The binder covers a largely helical surface of an AlpA family phage regulatory protein, where leucines and a tryptophan lie alongside an exposed turn and several basic side chains. The binder is an antibody Fv, numbered sequentially along each chain.

Target sequence: MAKETIPTSGMIRPKRLAELLGVSESTIWRKAKNGTLPRPVKLSERVAAFDAVEINRWLAERREVA

Starting design: VH: QITLKESGPTLVKPTQTLTLTCTVSGFSLTKYNVNWIRQPPGKALEWLGVITLAGITIYNAAFMSRLTITKDNSKNQVVLTMNNMDPVDTATYYCARTDQLGDSDIIAYWGQGTLVTVSS VL: DIQMTQSPSSLSASVGDRVTITCKASQDIDDELAWYQQKPGKAPKLLIYDASRRLTGVPDRFSGSGYGTDFTFTISSLQPEDIATYFCQQYDDFTLTFGQGTKLEIK

Predicted complex (target, then binder):
């Protein structure tokens, strides 16, 4: 079953988050820029990723409790 | 041909739970997000939520306490459950597929809609 | 949530007229706005996305423009088949919101 595949901890690359949310990677970056998604963490000058704890907190605010 | 079709009861009583099924064809639920949207008579459309291809749900905060969206990929069905219905929830309910157009994600294919009346 | 304020709420025009409908967003949404046409008893039909991009197959008399908070939808020469309600929708936020619609009638 694919419905609960967001990691509970660690870092999520923008492309992977896009796959999980079913949106383009461009959408992920636009939503991060405009504050709709939690801001990514820069891991290096050219690499950014999303904190899984922050993403799960963001989802909990928009998801029915199981 | 891409189609989405909403089915379920057309009349519910206040406090009852509404369950609507969206049956899709021409595409796989493992590859596209499906949204639920409603339109109260004479009013603006209201987005209720989405279930992603991966099965993750994102709800409109205004409805999230009463709203559940689930799906069965093998049956091509997306199910909306909405608890504690009230006459103000009377609306036409649509399911709709999100498509990627250019580098944007936009609702492009809609079902025909089903009118649900909440009345004693 | 981002509120979309659309005007006018209704409009009567003659065949051949230029029709203009506006939407105002409560905050900057860049160009992340779509326009839909909805005929009575039918599902909405997407006409324009990213504020100004016409979907393939949509007649060129339909156009959109705008960036930021102020957006315009134009029908350059109204045809009888254009009778419908038109509404905008923003997708800058994950919570999608819609304008209340403009009911377009032919005089």
């Amino acid at each position: 079953m694919a419905k609960e595949t967001i990691p509970t901890s660690g870092m999520i690359r923008p492309k992977r988050l896009a796959e999980l949310l079913g949106v383009s990677e461009s959408t992920i970056w636009r939503k991060a820029k405009n504050g709709t998604l939690p801001r990514p963490v820069k891991l290096s000058e050219r690499v950014a990723a999303f904190d899984a704890v922050e993403i799960n907190r963001w989802l909990a605010e928009r998801r029915e409790v199981a | 041909q891409i189609t989405l079709k909403e089915s379920g009861p057309t009349l519910v009583k206040p406090t009852q739970t509404l369950t609507l099924t969206c049956t899709v064809s021409g595409f796989s639920l493992t590859k596209y997000n499906v949204n639920w949207i409603r339109q109260p008579p004479g009013k603006a459309l209201e987005w209720l939520g989405v279930i992603t291809l991966a099965g993750i749900t994102i709800y409109n905060a205004a409805f999230m306490s009463r709203l559940t969206i689930t799906k069965d990929n093998s049956k091509n069905q997306v199910v909306l459950t909405m608890n504690n219905m009230d006459p103000v929830d009377t609306a036409t309910y649509y399911c709709a597929r999100t498509d990627q157009l250019g580098d944007s994600d936009i609702i492009a294919y809609w079902g025909q809609g089903t009118l649900v009346t909440v009345s004693s | 949530d981002i509120q979309m304020t659309q005007s006018p709420s209704s409009l009567s025009a003659s065949v051949g007229d230029r029709v203009t409908i506006t939407c105002k967003a409560s905050q900057d949404i860049d160009d992340e706005l779509a326009w839909y046409q909805q005929k009575p008893g039918k599902a909405p039909k997407l006409l324009i996305y990213d504020a100004s991009r016409r979907l393939t197959g949509v007649p060129d008399r339909f156009s959109g423009s705008g960036y930021g908070t102020d957006f315009t939808f134009t029908i350059s020469s109204l045809q009888p088949e254009d009778i419908a309600t038109y509404f905008c929708q923003q997708y800058d936020d994950f919570t999608l919101t819609f304008g209340q619609g403009t009911k377009l009638e032919i005089k």

None of these binders has been made or assayed; their structures and binding outcomes are all computed. Each round modifies the running best, initially the starting design, and its replacements are carried forward only if they improve on it.

Problem 1. How does heavy-chain N33L + light-chain F94A alter the way the binder recognises the target?

Solution. Predicted recognition worsens. Heavy-chain Asn33 hydrogen-bonds to the backbone of target Leu21 and Gly22, while light-chain Phe94 rests against target Lys31, Leu37 and Trp58. The variant cannot be placed reliably. Leucine lacks the amide and alanine lacks the ring, so either loss could matter.

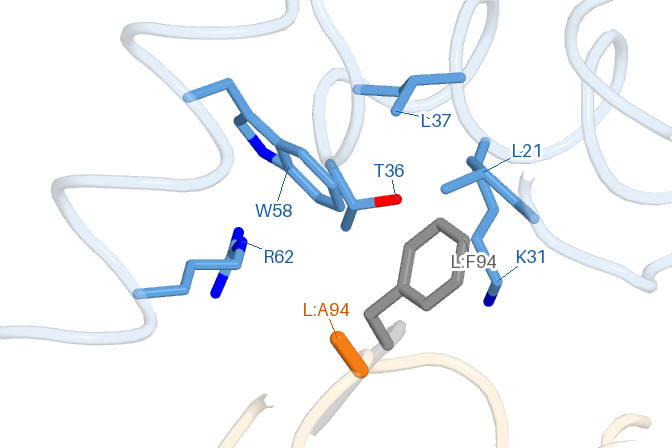
Light-chain F94A, with the old side chain gray, the new one orange, and target residues including Lys31, Leu37 and Trp58 blue. In every panel, a dashed line is a polar contact in that particular model; the text goes by what most predictions agree on, which may be fewer bonds.

Problem 2. Rate heavy-chain Y59F + light-chain D93E: helps, hurts, or neutral?

Solution. About neutral in the prediction, so neither is kept. Heavy-chain residue 59 still pairs with target Arg62 backbone to backbone, a bond that needs no tyrosine hydroxyl. Light-chain Glu93 only grazes target Thr36, where aspartate packed. A few other contacts lapse without evident cost.

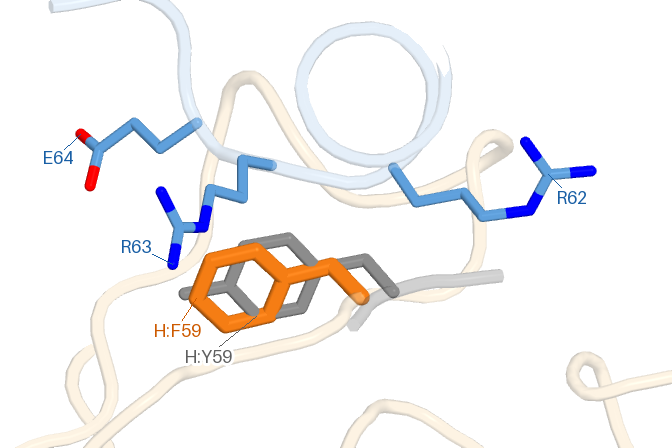
Heavy-chain Y59F beside target Arg62, Arg63 and Glu64.

Problem 3. Which direction does binding move with heavy-chain T52A + light-chain E32D?

Solution. Downward, as computed. Heavy-chain Thr52 hydrogen-bonds to the backbone of target Leu20 and touches Leu21, and light-chain Glu32 forms salt bridges with target Arg30 and Lys31. Alanine removes the hydroxyl and aspartate shortens the acid's reach. Both are plausible costs, but no dependable structure emerges to show them.

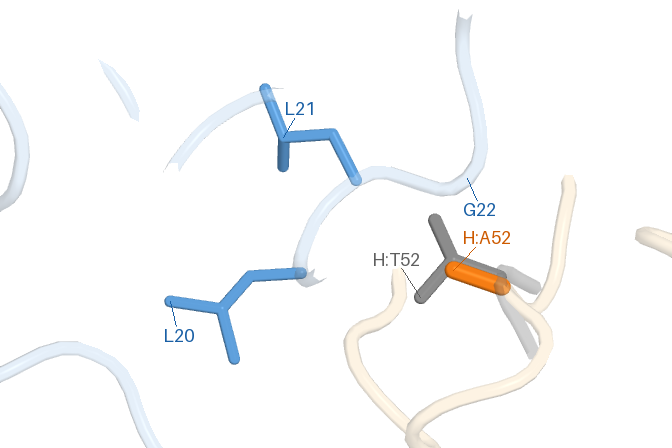
Heavy-chain T52A with target Leu20, Leu21 and Gly22.

Problem 4. How does heavy-chain D105E + light-chain D92N alter recognition?

Solution. Predicted recognition improves, and both replacements join the running best. Heavy-chain Glu105 keeps the hydrogen bonds to target Ser24 and Thr27, and its longer side chain now lies against Thr27. The backbone of heavy-chain Asp103 also gains a bond to that threonine. Light-chain Asn92 sheds a charge while preserving the bonds to target Lys31 and Asn34. This round alone cannot divide the credit.

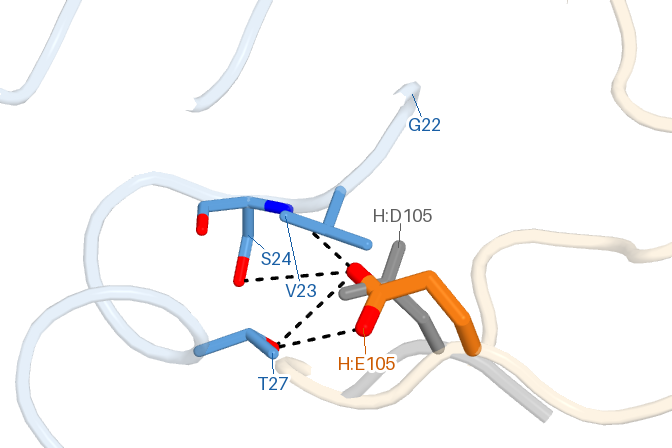
Heavy-chain D105E among target Val23, Ser24 and Thr27.

Problem 5. Does light-chain Y91R + D93E help, hurt, or prove neutral?

Solution. It is predicted to be roughly neutral and is set aside. Light-chain residue 91 binds target Lys31 through its backbone, which may explain why arginine is tolerated despite approaching the like charge of target Arg30. Light-chain Glu93 gives up the hydrogen bond that aspartate makes to target Thr36 in the running best.

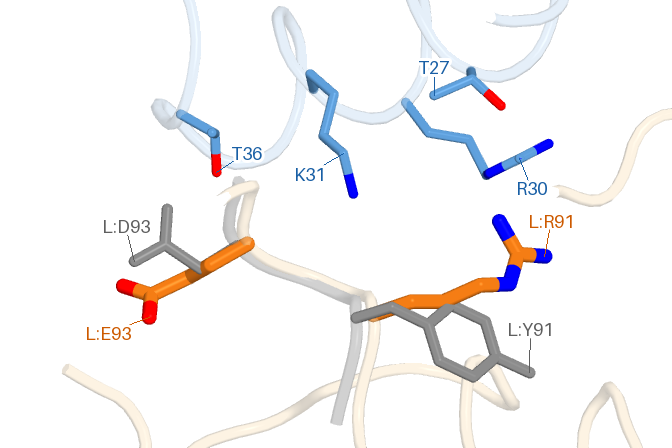
Light-chain Y91R + D93E near target Arg30, Lys31 and Thr36.

Problem 6. Which way does binding move with heavy-chain Y59F + I106L?

Solution. Upward in the prediction, and both are carried forward. Heavy-chain Phe59 retains the backbone bond to target Arg62 and extends its packing to Glu64. Heavy-chain residue 106 has no consistent target contact before or after. It might influence the shape of CDR-H3, but the contacts leave the gain largely unexplained, especially as Y59F also belongs to the neutral pair of round 2.

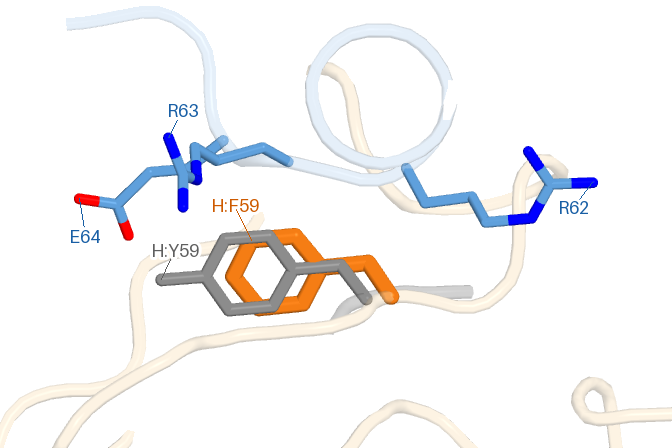
Heavy-chain Y59F alongside target Arg62, Arg63 and Glu64.

Problem 7. What does heavy-chain L53H do to recognition of the target?

Solution. Modelled recognition worsens. Heavy-chain Leu53 only skims the target from Glu19 to Gly22, whereas histidine hydrogen-bonds to the Glu19 backbone. However, heavy-chain Ile56 loses contact with target Leu21 and Leu59. The new polar bond seems to come at the price of more valuable hydrophobic packing nearby.

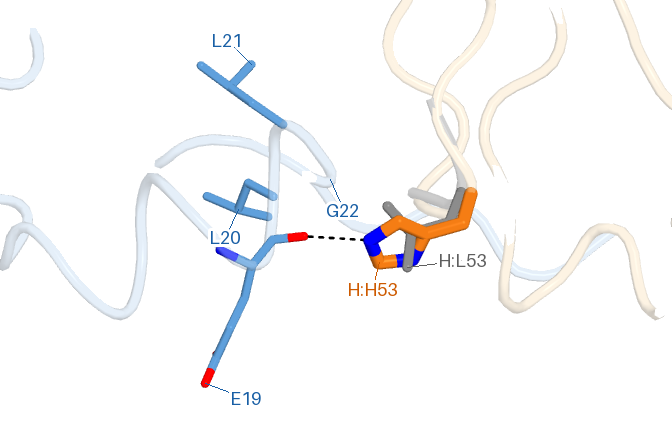
Heavy-chain L53H beside the target stretch from Glu19 to Gly22.

Problem 8. Rate heavy-chain T52V + light-chain F94L: helps, hurts, or neutral?

Solution. It hurts predicted binding badly. Heavy-chain Val52 resembles threonine in shape and still touches target Leu21, but has no hydroxyl for the Leu20 backbone. Light-chain Leu94 reaches target Lys31 and Trp58 but misses Leu37. Either the absent bond or the smaller hydrophobic surface could be responsible.

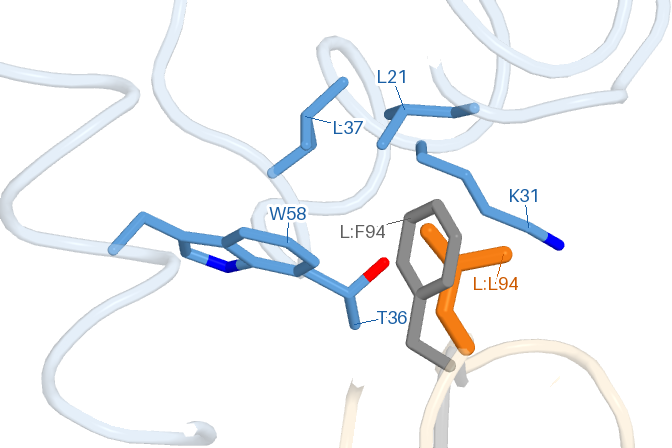
Light-chain F94L with target Lys31, Leu37 and Trp58.

Problem 9. Which direction does binding take with heavy-chain F59W + light-chain F94M?

Solution. Computed binding moves downward. Heavy-chain Trp59 holds the backbone bond to target Arg62 but loses Glu64. Light-chain Met94 keeps target Trp58 and loses Lys31 and Leu37. A flexible chain probably fills this site less well than a flat ring, although the tryptophan may share the blame.

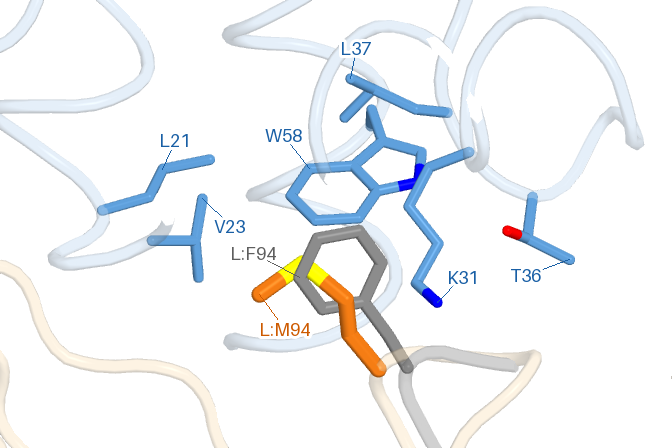
Light-chain F94M amid target residues including Lys31, Leu37 and Trp58.

Problem 10. How does heavy-chain A54Y + I56Q change the way the binder recognises the target?

Solution. Recognition is predicted to worsen. Heavy-chain Tyr54 adds contacts with target Glu4 and Glu19, and heavy-chain Gln56 hydrogen-bonds to target Arg63. Yet glutamine abandons target Leu20, Leu21 and Leu59, all covered by isoleucine, and heavy-chain Thr52 loses its bond to the target backbone. A polar amide appears poorly suited to this leucine patch, though its effect is not isolated.

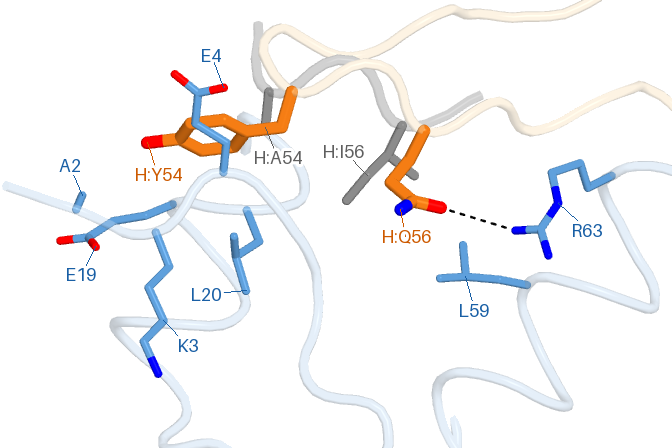
Heavy-chain A54Y + I56Q with target Glu4, Glu19, Leu20, Leu59 and Arg63.

Problem 11. Is heavy-chain Q100R helpful, harmful, or neutral?

Solution. It helps predicted binding and enters the running best. Heavy-chain Gln100 scarcely reaches target Ser24, while the longer arginine settles against it. No salt bridge appears, so closer packing on the target's turn is the likeliest visible explanation.

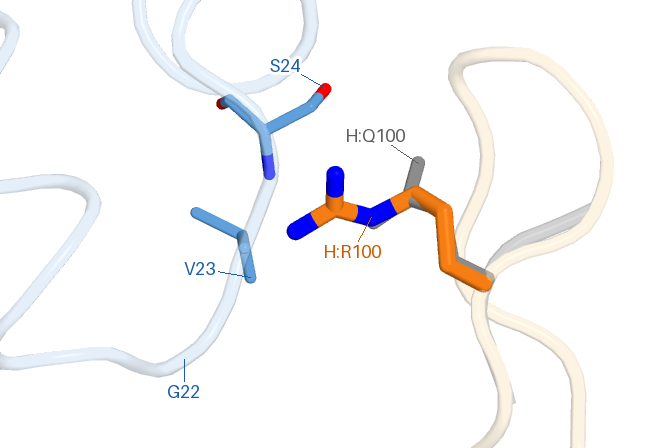
Heavy-chain Q100R next to target Gly22, Val23 and Ser24.

Problem 12. Where does binding go with heavy-chain T52V + E105F?

Solution. Steeply downward in the prediction, with no trustworthy placement of the variant. Heavy-chain Glu105 hydrogen-bonds to target Thr27 and the Ser24 backbone, which a phenyl ring cannot do. Valine again removes the heavy-chain Thr52 hydroxyl. Losing polar anchors on both sides of the turn plausibly accounts for the fall.

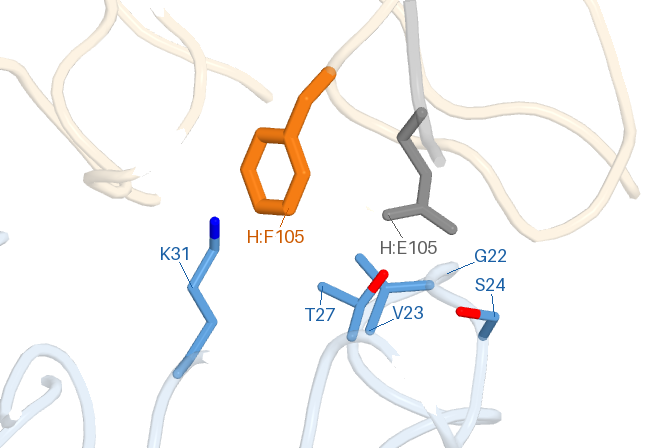
Heavy-chain E105F, superimposed on the running best's pose, with target Val23, Ser24 and Thr27.

Problem 13. How is recognition altered by heavy-chain A54G + R100G?

Solution. Computed recognition worsens greatly. Heavy-chain Ala54 touches target Leu20, and heavy-chain Arg100 touches target Ser24. Glycine removes both side chains and may also loosen CDR-H2 and CDR-H3, but the modelled complex is too uncertain to confirm this.

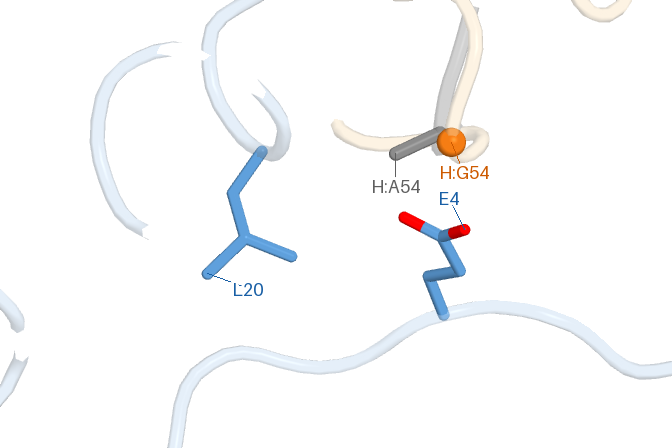
Heavy-chain A54G near target Glu4 and Leu20.

Problem 14. Rate light-chain N92D: helps, hurts, or neutral?

Solution. It is predicted to hurt severely. Light-chain Asp92 still bonds to target Lys31 through its backbone and to target Asn34 through its side chain, but its backbone bond to Asn34 disappears. This lone reversal shows that the model prefers the neutral amide here, and suggests that D92N contributes in round 4. An acid is thus not automatically useful near a lysine. The small contact change does not fully explain so large a drop.

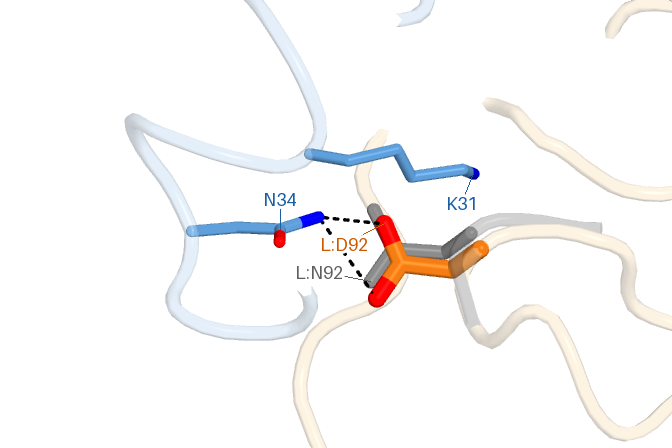
Light-chain N92D with target Lys31 and Asn34.

Problem 15. Which direction does binding move with heavy-chain A54N + E105D?

Solution. Far downward, as modelled. Heavy-chain Asn54 gains a hydrogen bond to the backbone of target Leu20 while heavy-chain Thr52 loses its own, suggesting competition. Heavy-chain Asp105 still bonds to target Ser24 and Thr27 but no longer packs against Thr27, and heavy-chain Asp103 loses its bond to that residue. Contacts gained in round 4 are undone, though either replacement could drive the decline.

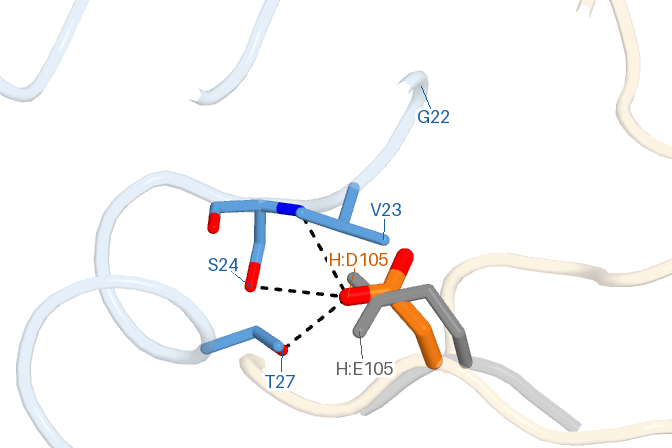
Heavy-chain E105D beside target Val23, Ser24 and Thr27.

Problem 16. How does heavy-chain R100Y + light-chain N92L affect recognition?

Solution. Predicted recognition becomes much worse. Heavy-chain Tyr100 trades contact with target Ser24 for packing and a hydrogen bond at Gly22. Light-chain Leu92 touches target Asn34 but no longer hydrogen-bonds to it. Together with round 14, this suggests that light-chain position 92 suits a polar, uncharged residue, although the tyrosine may also cost something.

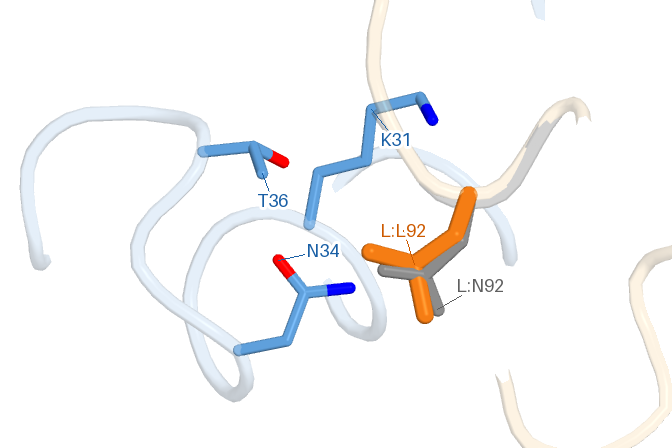
Light-chain N92L among target Lys31, Asn34 and Thr36.

Problem 17. Does heavy-chain R100G + light-chain D93G help, hurt, or make no difference?

Solution. It hurts computed binding heavily, and no convincing bound arrangement is found. Heavy-chain Gly100 has no side chain to lay against target Ser24. Light-chain Asp93 only brushes target Lys31 and Thr36, so any cost there may come from added loop flexibility. Both rounds containing R100G fare very poorly, but neither tests it alone.

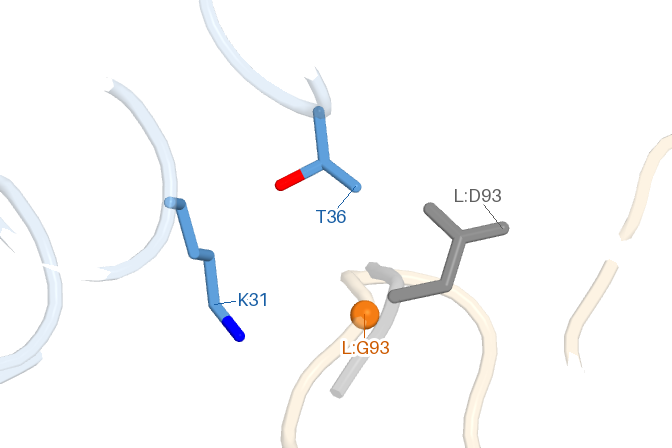
Light-chain D93G near target Lys31 and Thr36.

Problem 18. Which way does binding shift with heavy-chain R100K + D103K?

Solution. Downward, by prediction. Heavy-chain Lys100 keeps the positive charge but hardly meets target Ser24. Heavy-chain Lys103 retains a backbone bond to target Arg30 and lies against it, while losing the bonds to Ser24 and Thr27 and the contact with Ser26. Charge alone may not substitute for arginine's shape, and swapping an acid for a base beside a basic target helix may displace CDR-H3.

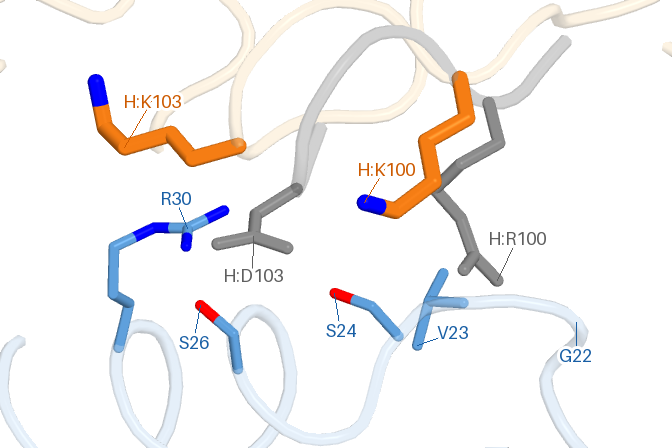
Heavy-chain R100K + D103K with target Ser24, Ser26 and Arg30.

The overall best is the design from round 11, carrying heavy-chain Y59F + Q100R + D105E + I106L and light-chain D92N. It is predicted to bind far better than the starting design, with moderate confidence in the modelled interface.

Final design: VH: QITLKESGPTLVKPTQTLTLTCTVSGFSLTKYNVNWIRQPPGKALEWLGVITLAGITIFNAAFMSRLTITKDNSKNQVVLTMNNMDPVDTATYYCARTDRLGDSELIAYWGQGTLVTVSS VL: DIQMTQSPSSLSASVGDRVTITCKASQDIDDELAWYQQKPGKAPKLLIYDASRRLTGVPDRFSGSGYGTDFTFTISSLQPEDIATYFCQQYNDFTLTFGQGTKLEIK

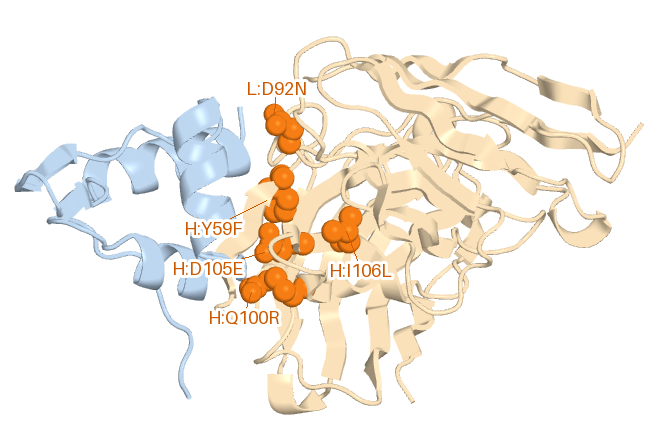
The whole final complex, with the target pale blue, the binder pale orange, and side chains that differ from the start as orange spheres.

The predictions favor a binder that covers this target's hydrophobic residues while hydrogen-bonding to its exposed backbone. Heavy-chain Ile56 and Ile58 supply nonpolar packing over the target's leucines and Trp58. At light-chain position 94 phenylalanine appears preferable to alanine, leucine or methionine, and at heavy-chain position 52 the threonine hydroxyl appears valuable, although both inferences rest on paired replacements. Heavy-chain residue 59 holds target Arg62 through its backbone and accommodates phenylalanine or tyrosine.

Around target Ser24 and Thr27, the favored side chains are long and polar: heavy-chain Arg100 for packing and Glu105 for both packing and hydrogen bonds, supported by the backbone of heavy-chain Asp103. Light-chain Glu32 meets the charges of target Arg30 and Lys31, while neutral light-chain Asn92 bonds to target Asn34. Heavy-chain Arg100 and light-chain Asn92 have the most direct support, each from a single replacement.

The predictions argue against aspartate at light-chain position 92, glycines at the loop positions tried, and new polar contacts in CDR-H2 that displace the packing or hydrogen bonds already there.